# An antibody Fv against a DNA specificity protein

The starting design was an antibody Fv, made of heavy (HC) and light (LC) variable domains, set against a type I restriction-modification DNA specificity domain-containing protein from Clostridiaceae. All structures and binding effects described here came from computer modelling, and none was measured.

Target sequence: MFGDQNTNSKNLEKVYLKDISELITKGASPNWQGIEYVDDDTQTLFVTSENVREGYIDLSKKKYLMDAFNEKQKRSILNNGDFLINIVGASIGRAAQFNLDIKANINQAVALVRIKKGLVNDKYMLEYLNSPKALQMYKSMQVSVARANLSLQNINDLEILLPPMELQNQFANFVKQVDKLKFILHLV

Starting design: VH: QVQLVQSGAEVKKPGASVKVSCKASGYLFSSSLISWVRQAPGQGLEWMGWILVYKGVASYNQKLQGRVTMTTDTSTSTAYMELRSLRSDDTAVYYCARSSILFGEGFGYWGQGTLVTVSS VL: DIVMTQSPDSLAVSLGERATINCKSSQSLSDGDNPPFIVTWYQQKPGQPPKLLIYWTSYRASGVPDRFSGSGSGTDFTLTISSLQAEDVAVYYCQSNYINSFTFGQGTKLEIK

Numbering runs sequentially along each chain, without an antibody numbering scheme. Binder residues are marked HC or LC, and unmarked residues belong to the target.

The Fv lay across the target's N-terminal loop and a neighbouring helical surface. CDR-H1 rested on Met1 and Pro132, while CDR-H2 met Glu127 and the stretch from Phe174 to Lys182. CDR-H3 reached both the N-terminal loop and a hydrophobic patch around Tyr124 and Phe171. The light chain bordered the site at Asn6, Thr7, Asn11, Leu167, Gln170 and Gln177.

## CDR-H3 and CDR-L3

In round 1, HC phenylalanine 103 to asparagine left predicted affinity about the same. The ring had lain against Phe2, Gly3, Leu12, Pro163 and Leu167, whereas the small, polar asparagine found no lasting partner. LC Tyr55 also lost touch with Thr7, and LC Ser62 lost its backbone hydrogen bond to Asn6. The contacts do not explain why these losses cost so little. The starting design was kept.

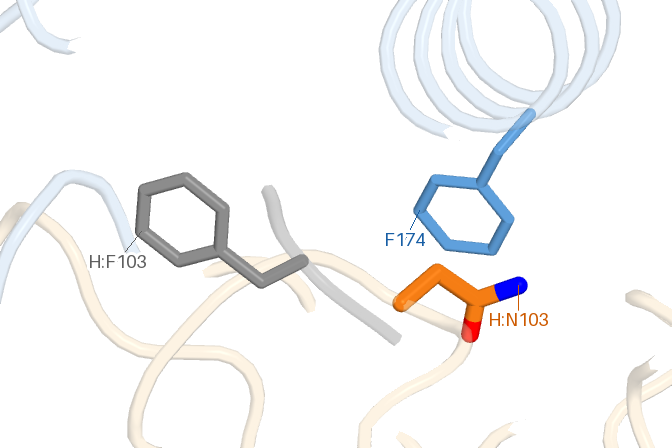
HC phenylalanine 103 to asparagine near Phe174, with the old binder laid onto the new pose; in close-ups the old side chain is gray, the new one orange and target residues blue. Dashes in these pictures mark polar contacts in a single prediction; a bond that most other predictions lack is treated as absent in the text.

Round 2 combined HC leucine 102 to phenylalanine with LC isoleucine 99 to phenylalanine, and predicted affinity rose. HC Phe102 kept the leucine's contacts with Tyr124 and Phe171 and exchanged Phe2 for Leu167. LC Phe99 covered Phe174 and Val178 as well as Gln177, the isoleucine's only partner. The pose shifted, bringing HC Phe103, LC Pro35 and the backbone of LC Pro36 to Gln170, while HC Ile101 left Phe174 and HC Phe103 left Leu12.

Broad aromatic rings plausibly covered these hydrophobic surfaces better than branched side chains, although neither substitution could be credited alone. Both were carried forward in the best design so far.

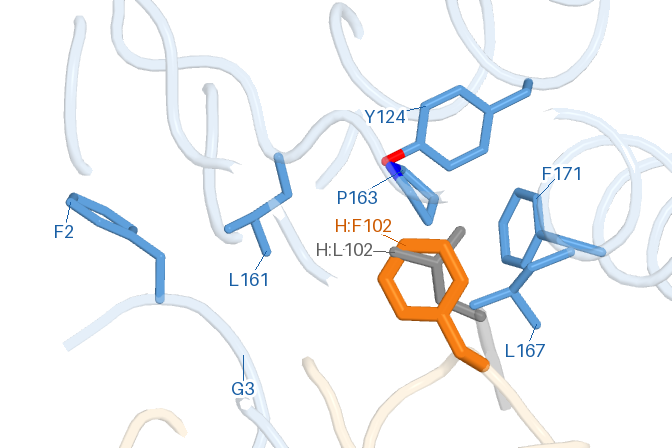
HC leucine 102 to phenylalanine, shown with Phe2, Tyr124, Leu167 and Phe171.

## Polar contacts of CDR-H2 and CDR-H3

Round 3 changed HC tyrosine 54 to isoleucine, which ranked far lower than the best design so far. In CDR-H2, the tyrosine had hydrogen-bonded to Glu127 and leaned on Pro132. Isoleucine offers neither a hydroxyl nor a flat ring, a likely reason for the drop, but the variant could not be placed reliably enough to inspect its contacts.

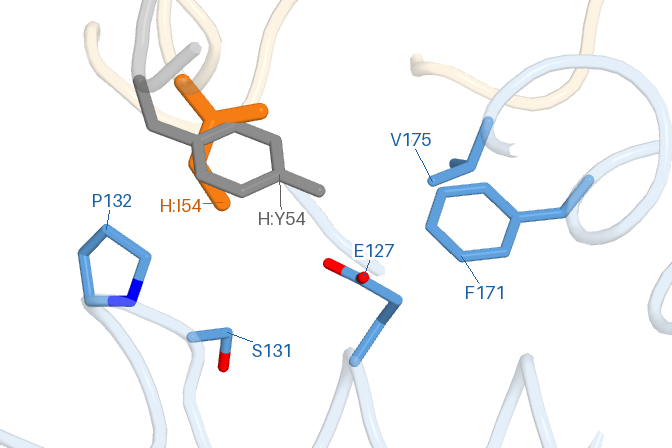
HC tyrosine 54 to isoleucine, shown with Glu127, Ser131 and Pro132.

HC glutamate 105 to aspartate, in round 4, was predicted to be tolerated, with no real gain. The CDR-H3 glutamate had rested against Thr7, and the shorter aspartate sat close to Asp4, another negative charge. Elsewhere, HC Leu28 left Gln136 and LC Tyr55 lost a hydrogen bond to Ser9. The exact length of this acidic side chain seemed to matter little, and the aspartate was not adopted.

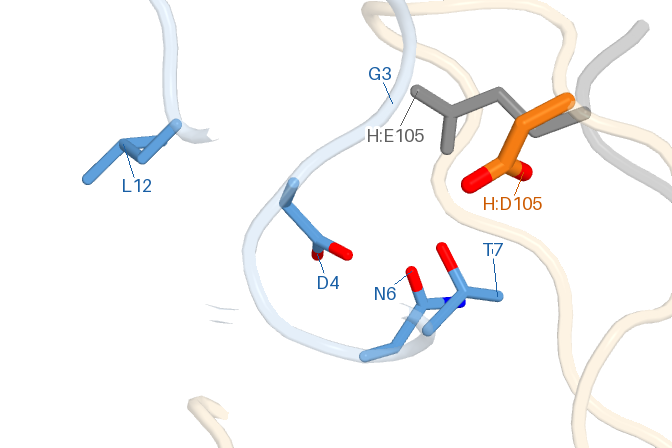
HC glutamate 105 to aspartate, shown with Asp4, Asn6 and Thr7.

With HC lysine 55 to leucine in round 5, predicted affinity fell sharply. The lysine had formed salt bridges with Glu127 and Asp179, lain along Val178 and hydrogen-bonded through its backbone to Lys182. The variant gave no trustworthy pose. Leucine can supply hydrophobic contact but cannot pair with carboxylates, so the missing positive charge was the probable cause. The lysine stayed.

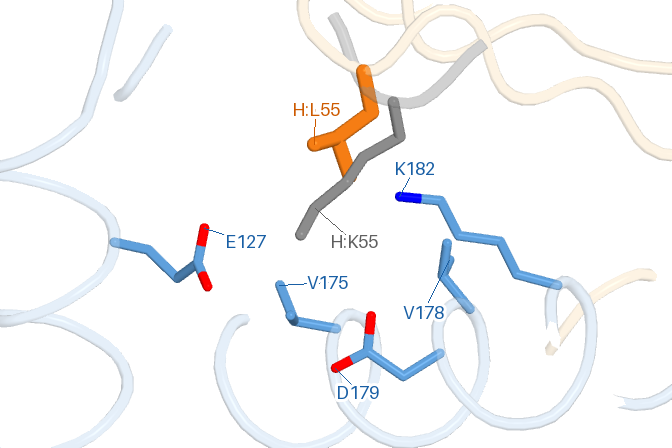
HC lysine 55 to leucine, shown with Glu127, Val178, Asp179 and Lys182.

## CDR-H1 and the surrounding loops

Round 6 paired HC serine 99 to alanine with LC tyrosine 59 to phenylalanine, and the pair was predicted to be harmless but no improvement. Neither serine nor alanine at HC 99 engaged the target consistently. In CDR-L2, phenylalanine met Asn11 as tyrosine had, suggesting that the ring made this contact without needing the hydroxyl. HC Phe102 gained Tyr128, while HC Phe103 lost Gln170. Neither substitution was kept.

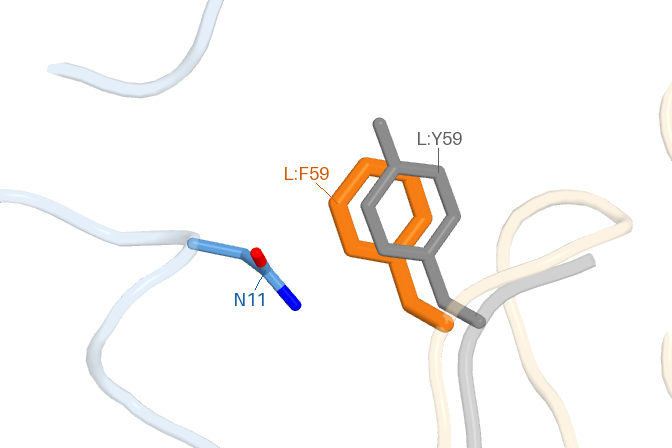
LC tyrosine 59 to phenylalanine, shown with Asn11.

The substitutions of round 7, HC leucine 28 to isoleucine and HC leucine 33 to phenylalanine, together ranked lower. HC Leu28 had spanned Pro132 and Gln136, but isoleucine, which branches nearer the backbone, touched only Gln136. HC 33 contacted Phe174 with either side chain. New contacts from HC Ser31 and HC Tyr54 to Met1 appeared, and the bond from LC Tyr55 to Ser9 disappeared. A poorer fit at Pro132 may have contributed, but the two substitutions could not be judged separately, and both were dropped.

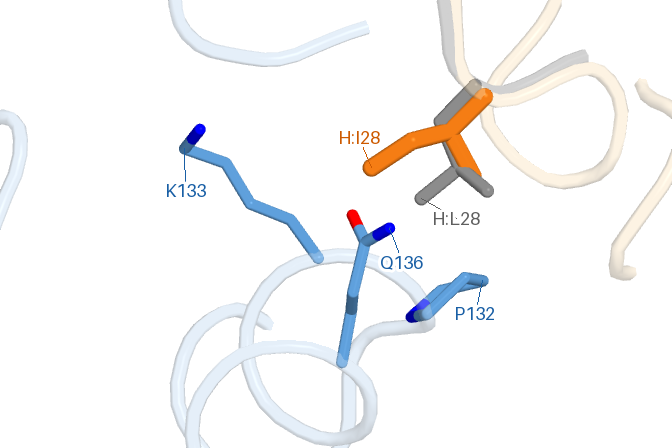
HC leucine 28 to isoleucine, shown with Pro132, Lys133 and Gln136.

In round 8, LC aspartate 33 to glutamate made little difference to predicted affinity and was not retained. The CDR-L1 aspartate had only grazed Asn173, and the longer glutamate settled on nothing. The pose moved, separating HC Leu28 from Gln136, and HC Phe103 and LC Pro36 from Gln170. Those contacts appeared to be dispensable.

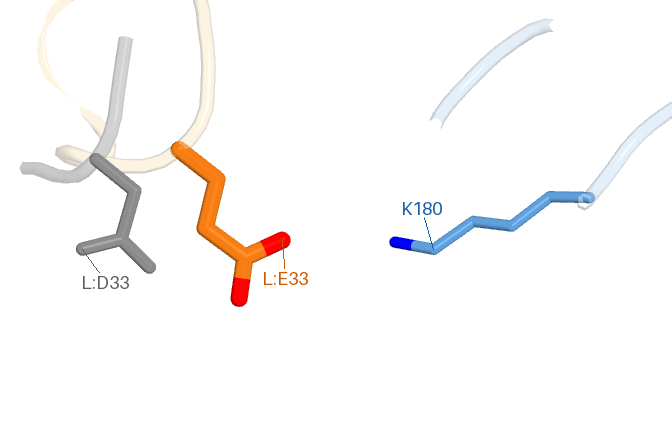
LC aspartate 33 to glutamate, shown with Lys180.

Round 9 brought HC leucine 28 to tyrosine together with LC serine 62 to asparagine, a combination predicted to be harmful. The tyrosine held Pro132 but not Gln136. The asparagine settled against Asn6, where serine had merely brushed Gln5 and Asn6. HC Ser100 gained Asp4 and HC Phe102 regained Phe2, while LC Pro36 lost its bond to Gln170. The ring may have fitted HC 28 poorly, though the light-chain change could also have been responsible. Neither was carried forward.

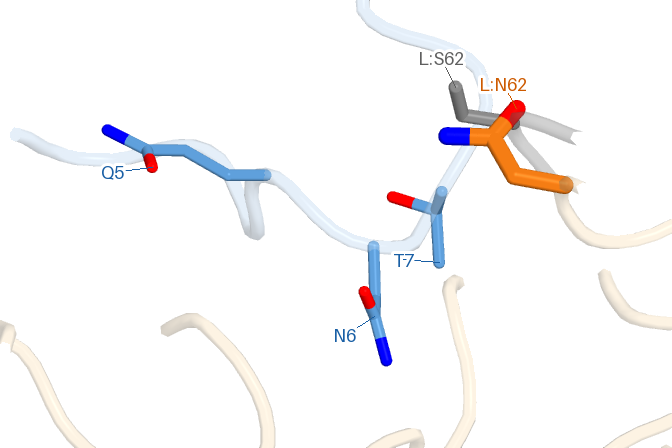
LC serine 62 to asparagine, shown with Gln5, Asn6 and Thr7.

On its own in round 10, HC leucine 28 to tryptophan was predicted to be severely damaging. The large indole kept neither Pro132 nor Gln136 as a steady partner. The pose shifted, and the hydrogen bonds from LC Pro36 to Gln170 and from LC Tyr55 to Ser9 were lost. Together with the isoleucine and tyrosine variants, this suggested that the site suited leucine's particular size and shape, and the leucine remained.

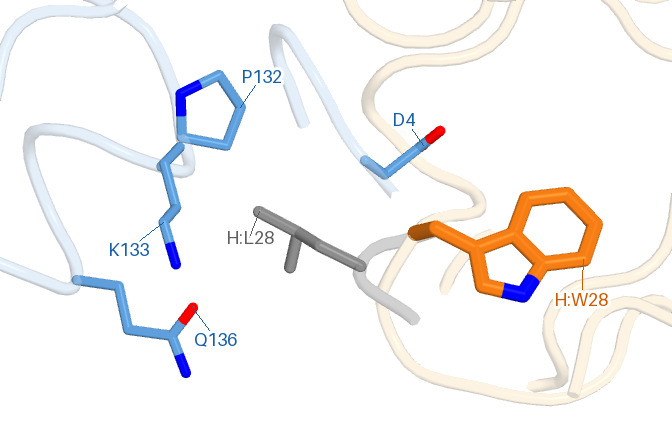
HC leucine 28 to tryptophan, shown with Pro132, Lys133 and Gln136.

Round 11 tried HC serine 30 to aspartate with HC glycine 108 to arginine, and the design ranked about level with the best so far. Aspartate lay on Pro132 as serine had. The glycine had been in faint contact with Asn6, and the arginine found no stable partner. In a shifted pose, HC Phe102 gained Tyr128 and Ser131, HC Phe103 traded Gln170 for Leu12, and the bonds from LC Pro36 and LC Tyr55 to Gln170 and Ser9 were again lost. Neither new charge formed a salt bridge, which may explain the flat result, and neither was kept.

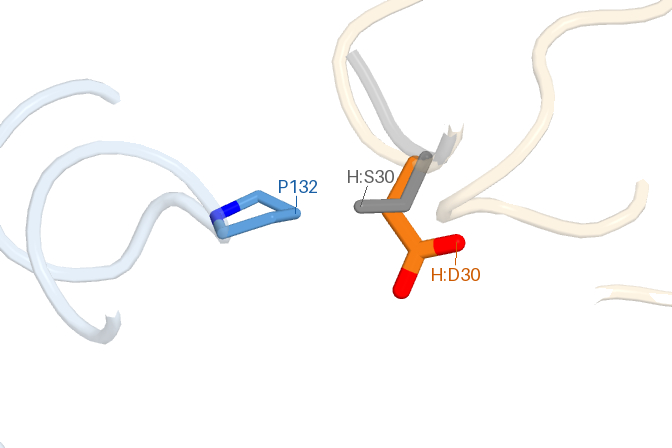
HC serine 30 to aspartate, shown with Pro132.

## The heavy chain at the target's helices

HC tyrosine 54 to alanine ranked far lower in round 12 and was discarded. Alanine touched Pro132 and Met1 but could not hydrogen-bond to Glu127. As the pose shifted, HC Ser31 bonded to the Met1 backbone and HC Leu52 reached Phe174, while the light chain's bonds to Gln170 and Ser9 gave way. Since isoleucine had also fared badly, the position seemed to need tyrosine's hydroxyl, its ring, or both.

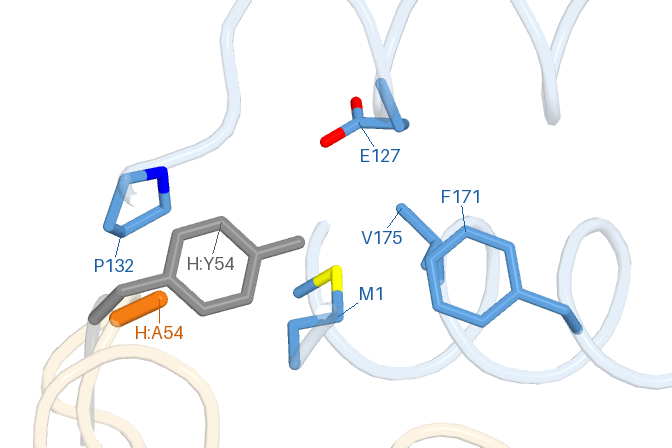
HC tyrosine 54 to alanine, shown with Met1, Glu127 and Pro132.

Round 13 changed HC glutamate 105 to arginine, and this was predicted to be advantageous. Where glutamate had touched Thr7, arginine lay against Phe174. The pose shifted so that HC Phe102 gained Tyr128, HC Phe103 moved from Gln170 to Leu12, and HC Tyr109 hydrogen-bonded to the Gln5 backbone. The bonds from LC Pro36 to Gln170 and from LC Tyr55 to Ser9 were lost.

Arginine's long chain and flat, positive tip suit an aromatic face, and the substitution also removed a negative charge from the neighbourhood of Asp4. Either effect would fit the unchanged ranking with aspartate, which offered neither. This variant became the best design so far.

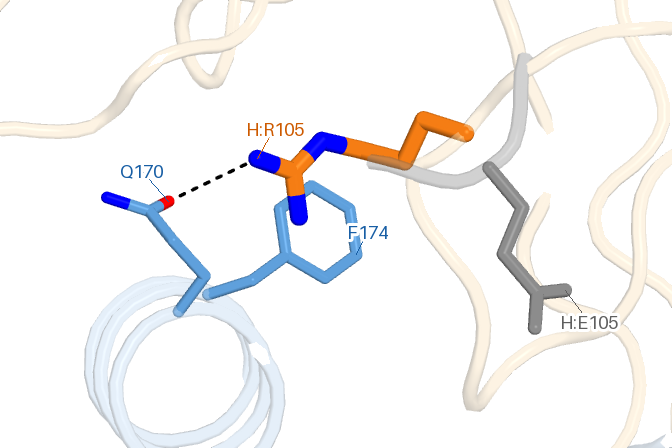
HC glutamate 105 to arginine, shown with Gln170 and Phe174, with the old binder laid onto the new pose.

In round 14, HC phenylalanine 102 to tyrosine was combined with LC phenylalanine 37 to tyrosine, and predicted affinity fell steeply. HC Phe102 had nestled among Tyr124, Tyr128 and Phe171, whereas LC Phe37, in CDR-L1, had no regular target partner. No dependable pose emerged. A hydroxyl may have been costly to bury in the aromatic patch, but an indirect effect of LC 37 could not be excluded. Both substitutions were set aside.

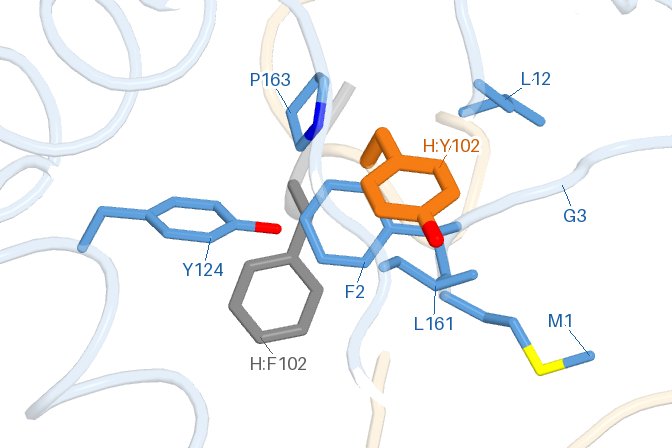
HC phenylalanine 102 to tyrosine, shown with Phe2, Leu12 and Tyr124, with the variant laid onto the earlier design's pose.

## The interface as a whole

The best design overall came from round 13 and carried HC Phe102, HC Arg105 and LC Phe99. It ranked higher than the starting design, and its interface was predicted with moderate confidence.

Final design: VH: QVQLVQSGAEVKKPGASVKVSCKASGYLFSSSLISWVRQAPGQGLEWMGWILVYKGVASYNQKLQGRVTMTTDTSTSTAYMELRSLRSDDTAVYYCARSSIFFGRGFGYWGQGTLVTVSS VL: DIVMTQSPDSLAVSLGERATINCKSSQSLSDGDNPPFIVTWYQQKPGQPPKLLIYWTSYRASGVPDRFSGSGSGTDFTLTISSLQAEDVAVYYCQSNYFNSFTFGQGTKLEIK

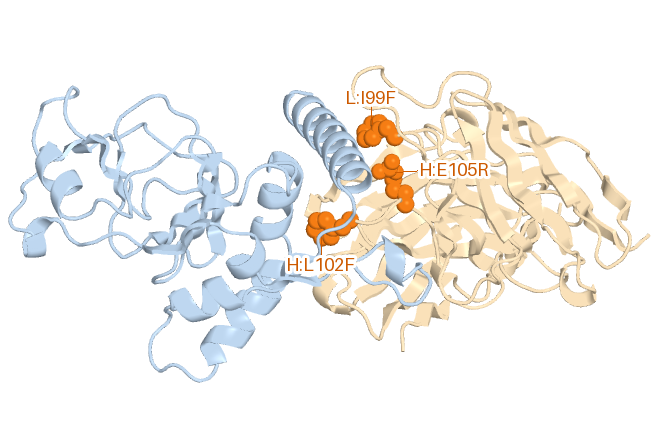
The whole final complex, with the target in pale blue, the binder in pale orange and the side chains that differ from the start as orange spheres.

The predictions favored a binder that met the target's acidic site with tyrosine at HC 54, bonding to Glu127, and lysine at HC 55, pairing with Glu127 and Asp179. Leucine suited HC 28, against Pro132, Lys133 and Gln136. On the hydrophobic surface they favored arginine at HC 105 against Phe174 and, as a pair, phenylalanines at HC 102 and LC 99. The first ring lay among Tyr124, Tyr128 and Phe171, and the second along Phe174, Gln177, Val178 and Leu181.

The changes tried at HC 30, 99, 103 and 108 and at LC 33 and 59 made little predicted difference. The predictions argued against aliphatic replacements at HC 54 or HC 55, against bulky rings at HC 28 and, less certainly, against a hydroxyl on the ring at HC 102.